Editing a minibinder against a CARD domain-containing protein

The target is a CARD domain-containing protein from Poeciliinae.

Target sequence: MNKEKLFKVRSEFVERVSEEILKRLLDDLLSDQVFTQSEMEGILQKNQTREDKARNTIDAVMKKGQRACRLMIRRLHHRDPTLFNQLGQFSSDVCSDGEPPGSGSDGLK

Starting minibinder: SKMRIINEMIRDYRQDNPEVYRAARKLRRYYRRGGFTAAERRELLRVARKYADEEQDFARFVRRVIAAQ

Structure prediction before any mutation:
């Protein structure tokens, strides 16, 4: 569900992430081997505005898959816990048909 | 290690993509056994190609594991 969580917060992330935090996130994702150096440089060179850089970062991470999305969520939590908490999709699920604690309460095996 | 990444993928895709999840479980089974038949390679590579745009890291990882065997 990590890709879905990122998709739900996409617009707010793009509007609110600072350029400083975005650069730190890109460094982390390079270290995690989510991005290559060439991919990171492409994001930074192709996109002049902070918002476009943020948009292309989160869209590229979602395309890489669930593991990449999990790593981005962890790095965002570390780098900007205030924004992480304000985005709200990464904490507990408050919906009545949401994911159960510890998984498996829905009876599916 | 490759086994750690396989197990992470099984957990990450369990509730997201049933086809990728099943392929990751097959990958684990075959990796533990120590090899892949030609039919098993074709099936895993078919799934990797099908999801190459949506699950780029999964697709690359499958190809890497198969090539190393």
């Amino acid at each position: 569900m990590n890709k879905e969580k990122l998709f739900k917060v996409r617009s707010e992330f793009v509007e609110r992430v600072s350029e400083e935090i975005l650069k730190r996130l890109l460094d982390d994702l390079l270290s995690d081997q989510v991005f290559t150096q060439s991919e990171m440089e492409g994001i930074l060179q192709k996109n002049q505005t902070r918002e476009d850089k943020a948009r292309n970062t989160i869209d590229a991470v979602m395309k890489k898959g669930q593991r990449a999305c999990r790593l981005m969520i962890r790095r965002l939590h570390h780098r900007d816990p205030t924004l992480f908490n304000q985005l709200g999709q990464f904490s507990s699920d408050v919906c009545s048909d949401g994911e159960p604690p510890g998984s498996g309460s829905d009876g599916l095996k | 290690s490759k086994m750690r990444i396989i197990n992470e993928m099984i957990r990450d895709y369990r509730q997201d993509n049933p086809e990728v999840y099943r392929a990751a479980r097959k990958l684990r089974r075959y990796y533990r056994r120590g090899g892949f038949t030609a039919a098993e390679r074709r099936e895993l590579l078919r799934v990797a190609r099908k999801y190459a745009d949506e699950e780029q890291d999964f697709a690359r990882f499958v190809r890497r594991v198969i090539a190393a065997q």

All structures and binding effects here are computed rather than measured, so they may be mistaken.

Trial 1. We begin with R14L, and the modelled interaction is essentially unchanged. In the binder's first helix, neither the charged Arg14 nor the hydrophobic leucine keeps steady contact with the target. The starting design remains our reference.

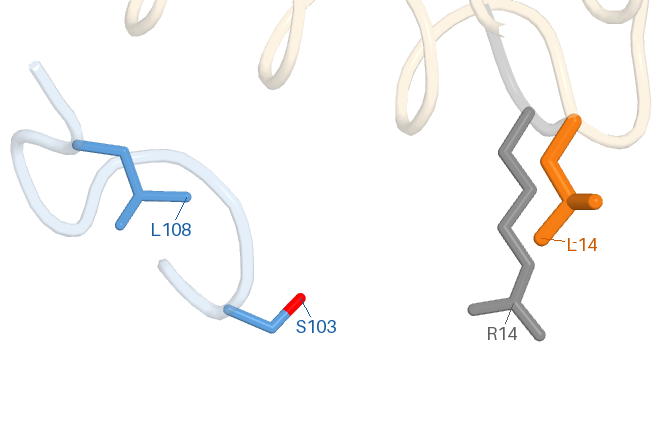
R14L with target Ser103 and Leu108; in the close-ups, the old side chain is gray, the new one orange and target residues blue. The close-ups each come from a single predicted structure, whose polar contacts are dashed; the discussion ignores those that don't recur across predictions.

Trial 2. D53G, E54A and E55I together are disfavored by the calculation. In this binder loop, Asp53 grazes the target's Lys63, Glu54 hydrogen-bonds through its backbone to the target's Lys3, and Glu55 pairs with that lysine and bonds to the target's Gln66 backbone. The variant cannot be placed reliably. Stripping acids from beside lysines may be costly, but we cannot single out one edit.

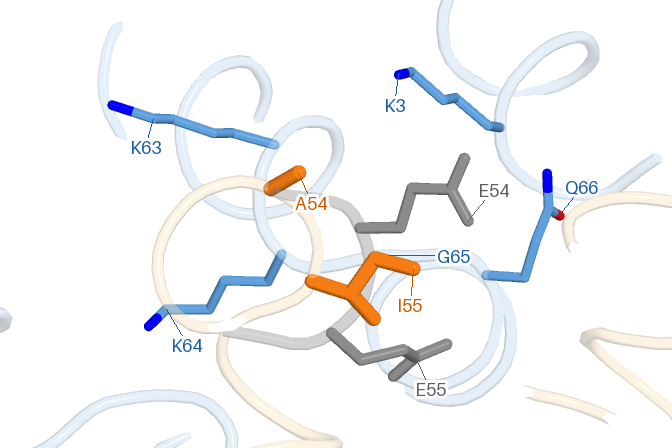
E55I and E54A, with target Lys3, Lys63, Lys64, Gly65 and Gln66.

Trial 3. With E55L alone, the modelled interaction holds about level. Leucine gives up Glu55's links to the target's Lys3 and Gln66, the pose shifts, and its backbone bonds to that of the target's Lys63. The salt bridge seems dispensable by itself. We keep the reference.

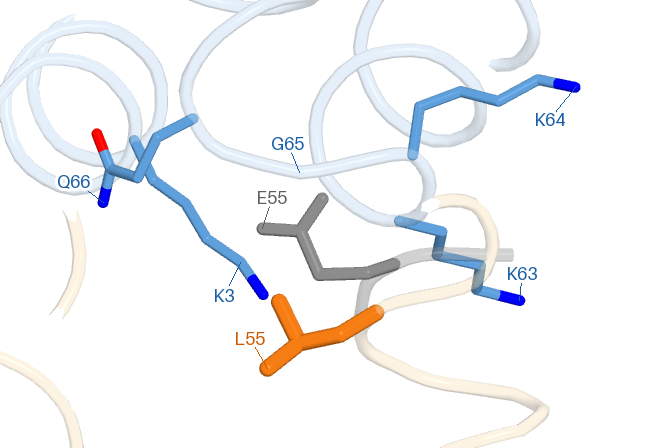
E55L, with target Lys3, Lys63, Lys64, Gly65 and Gln66.

Trial 4. F58Y is neither favored nor disfavored by the calculation. Phe58, in the binder's fourth helix, only brushes the target's Lys64, and tyrosine does the same. The extra hydroxyl brings no evident benefit, so phenylalanine stays.

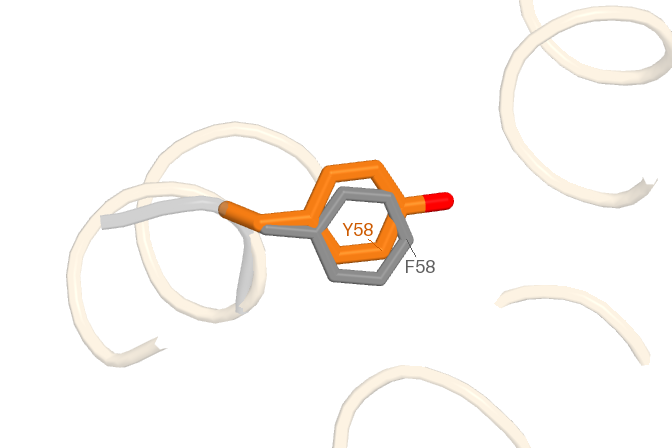
F58Y, with the old binder laid onto the new pose and no target residue near enough to draw.

Trial 5. R60K leaves the modelled interaction much as it was. Arg60, also in the fourth helix, sits near the target's Lys64, positive beside positive. Lysine preserves that potential repulsion, and we retain arginine.

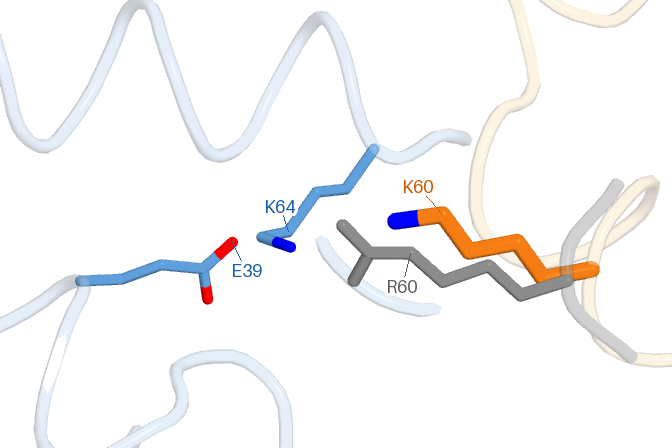
R60K, with target Glu39 and Lys64.

Trial 6. With D12W, the modelled interaction gets weaker. Asp12, in the first helix, rests against the target's Arg67 and forms a salt bridge with its Arg70. Tryptophan is bulky and uncharged, and no dependable pose emerges. These arginines probably prefer an acidic partner.

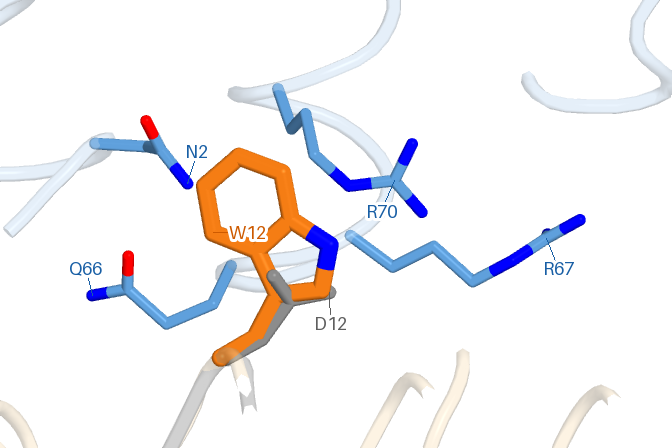
D12W laid onto the earlier design's pose, with target Asn2, Gln66, Arg67 and Arg70.

Trial 7. The combination Y13D, D16E and E54N is favored by the calculation. In the first helix, Asp13 still touches the target's Gln66 but lacks tyrosine's hydrogen bond to its backbone. In the following loop, the longer Glu16 keeps contact with Gln66 and adds a bond to the target's Met1 backbone. Asn54 preserves the backbone bond to the target's Lys3. Elsewhere in the binder, Glu8 settles against the target's Arg67, while Glu55 loses its links to Lys3 and Gln66. We cannot divide the credit, and all three edits enter the new reference.

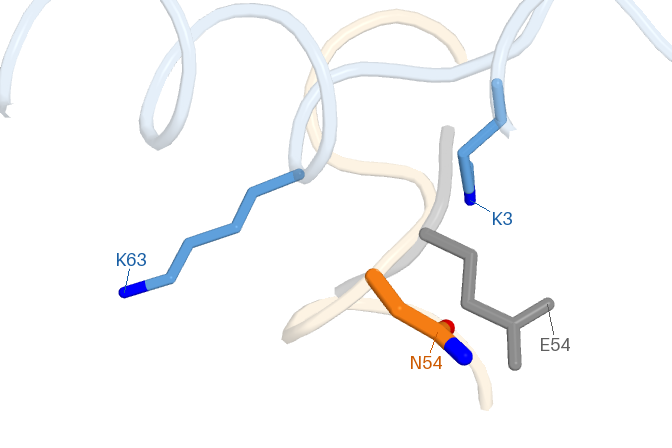
E54N, with target Lys3 and Lys63.

Trial 8. Next come E8M, R11Q and D13H, and the modelled interaction weakens. All lie in the first helix, where Glu8 forms salt bridges with the target's Arg67 and Arg70, Arg11 sits near Arg70, and Asp13 touches the target's Gln66. The variant has no trustworthy placement. Losing the acids may outweigh any relief from removing Arg11's positive charge, although the effects are entangled.

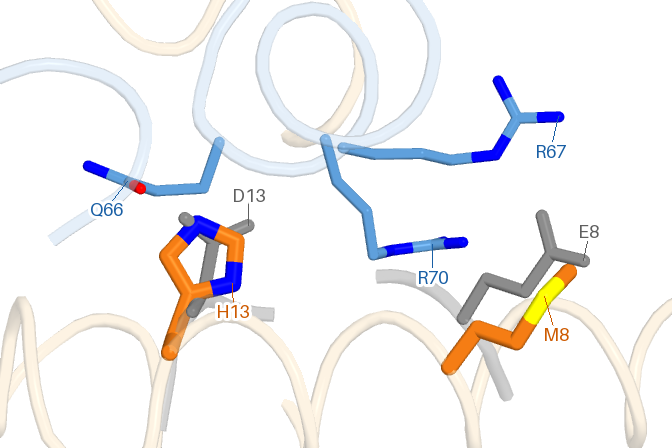
E8M and D13H, with target Gln66, Arg67 and Arg70.

Trial 9. E8S by itself is disfavored by the calculation. Short, neutral serine can reproduce neither Glu8's reach along the target's Arg67 nor its charge pairing with Arg67 and Arg70, and the pose becomes uncertain. This isolates Glu8 as important, probably for both length and charge.

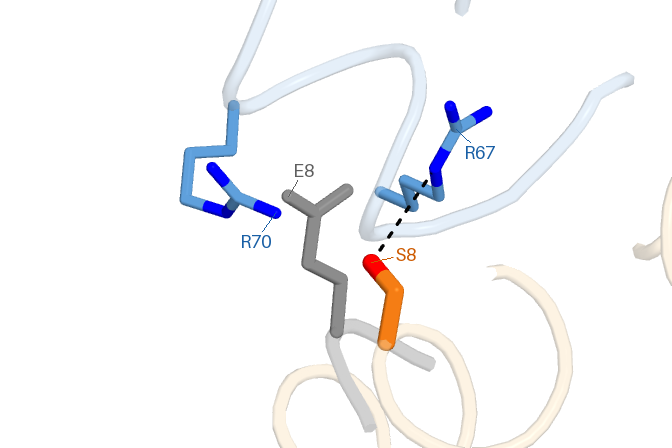
E8S, with target Arg67 and Arg70.

Trial 10. F58Q makes the modelled interaction much weaker, with no reliable pose. Phe58's glancing contact with the target's Lys64 does not explain so large a loss. Since tyrosine is tolerated here, we might infer that an aromatic ring supports the binder's own fold.

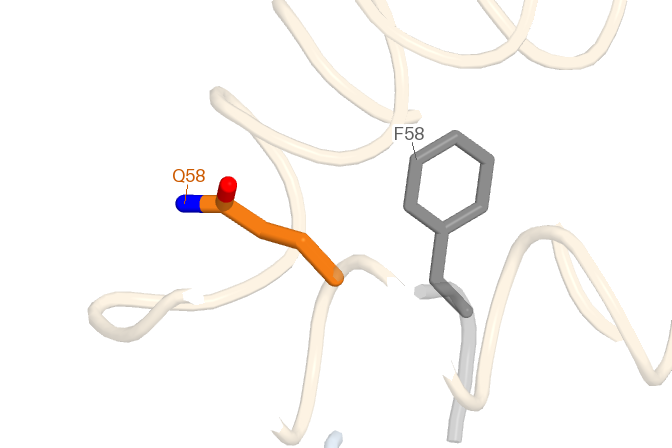
F58Q laid onto the earlier design's pose, with no target residue near enough to draw.

Trial 11. Taken together, E8Q, D13E and E55K are strongly disfavored by the calculation. In the reference, Glu8 pairs with the target's arginines, Asp13 touches its Gln66, and Glu55 bonds backbone to backbone with its Lys63. The variant cannot be positioned with confidence. Neutralizing Glu8 and bringing lysine toward a positive surface are both plausible causes, but neither is isolated.

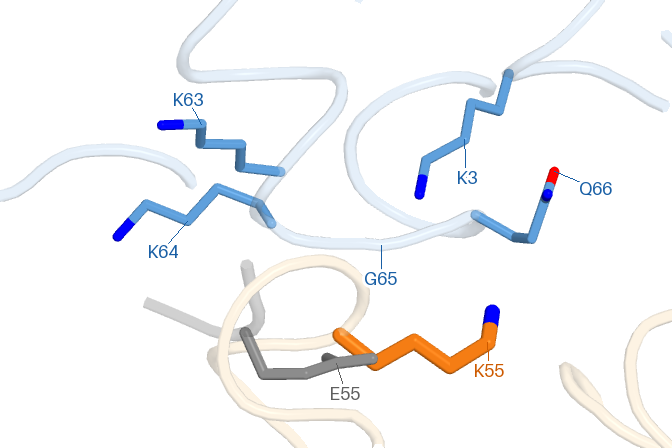
E55K, with target Lys3, Lys63, Lys64, Gly65 and Gln66.

Trial 12. With D57N, the modelled interaction gets much stronger. Asp57, in the fourth helix, lies against the target's Lys64, with a backbone hydrogen bond and a salt bridge. Asparagine keeps the packing and backbone bond, drops the salt bridge, and gains a hydrogen bond to the target's Val34 backbone. Its amide can donate a hydrogen bond, which a carboxylate cannot, and that may explain the gain. Although the binder's Gln56 loses its backbone bond to Lys64, this becomes the reference.

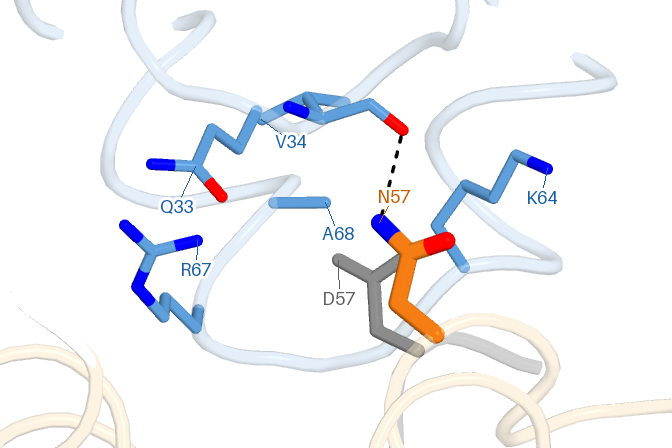
D57N, with target Gln33, Val34, Lys64, Arg67 and Ala68.

Trial 13. M9F is strongly favored by the calculation. Met9, in the first helix, only skims the target's Arg67, whereas phenylalanine lies against it. A flat aromatic face suits arginine and may steady the whole interface. Indeed, the binder's Glu55 now meets the target's Gly65 and bonds to its Gln66 backbone, while the binder's Gln56 regains its backbone bond to Lys64. We carry Phe9 into the reference.

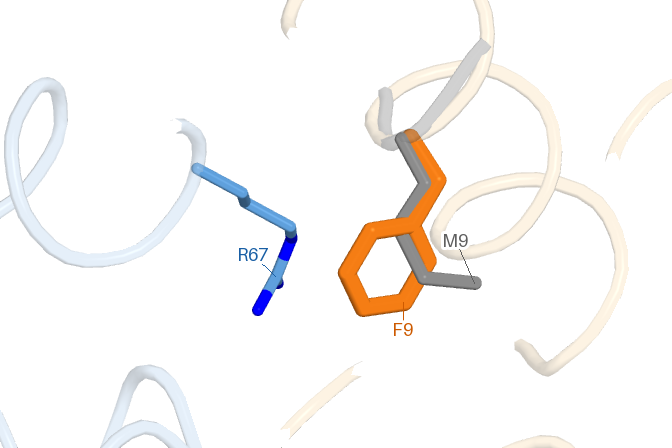
M9F, with target Arg67.

Trial 14. N57D restores the aspartate, and the modelled interaction becomes far weaker. Asp57 keeps the packing and backbone bond to the target's Lys64 and even forms a salt bridge with its Arg67. But the bond to the target's Val34 disappears, as does a hydrogen bond from the binder's Gln56 to Lys64. Again, the neutral amide appears more valuable here than a charge pair, and Asn57 stays.

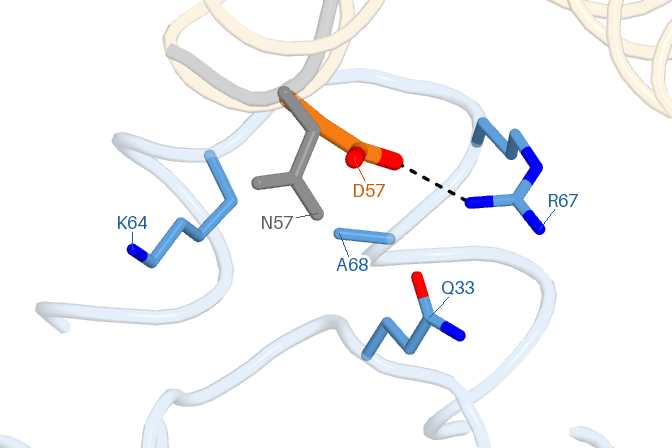
N57D, with the old binder laid onto the new pose, and target Gln33, Lys64, Arg67 and Ala68.

Trial 15. N54T makes no appreciable difference to the modelled interaction. This loop position reaches the target's Lys3 through its backbone, which threonine supplies just as asparagine does. The reference stands.

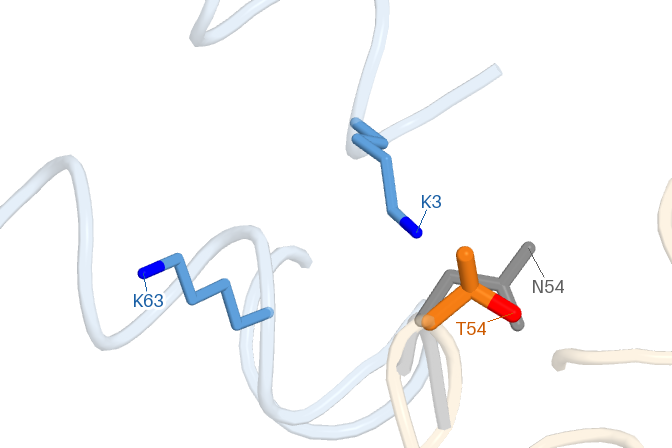
N54T, with target Lys3 and Lys63.

Trial 16. D12H is disfavored by the calculation. Histidine keeps Asp12's packing against the target's Gln66, Arg67 and Arg70, but loses the salt bridge to Arg70. The binder's Glu8 also loses its bridge to Arg70, and Arg11 is no longer near that arginine. A new hydrogen bond from the binder's Arg64 to the target's Gln33 does not compensate. As with tryptophan, the missing negative charge is the likely cause.

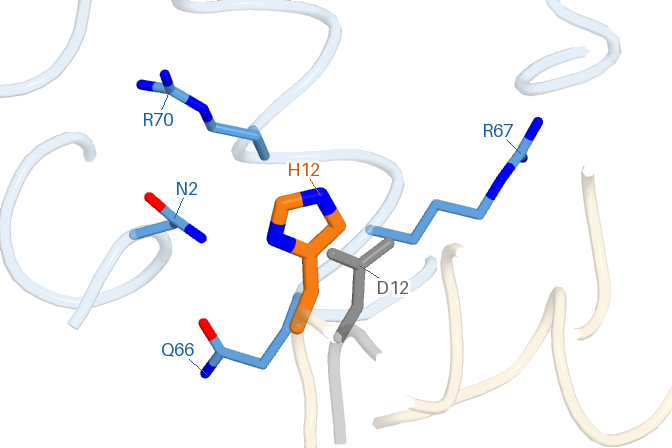
D12H, with target Asn2, Gln66, Arg67 and Arg70.

The best design overall comes from trial 13 and carries M9F, Y13D, D16E, D57N and E54N. Its modelled interaction is far stronger than the starting design's, and its interface is predicted with confidence.

Final sequence: SKMRIINEFIRDDRQENPEVYRAARKLRRYYRRGGFTAAERRELLRVARKYADNEQNFARFVRRVIAAQ

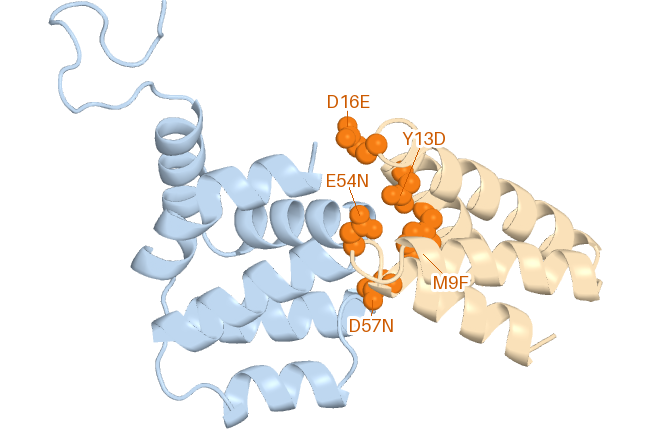
The final complex, with the target pale blue, the binder pale orange and side chains that differ from the start as orange spheres.

So what does this target want? Around its Arg67 and Arg70, the predictions favor acids at binder positions 8 and 12, and an aromatic ring at position 9 against Arg67. Near the target's Val34 and Lys64, they favor a neutral amide at binder position 57. Supporting these, the binder's Glu16 reaches the target's Met1 and Gln66, Glu55 and Gln56 follow the target's stretch from Lys63 to Gln66, and Arg60 engages its Val34 and Glu39. Binder position 54 works through its backbone and accepts either asparagine or threonine.

The predictions argue against removing the acids at binder positions 8 and 12, exchanging the aromatic ring at 58 for glutamine, or putting aspartate at 57, even though it can form a salt bridge there.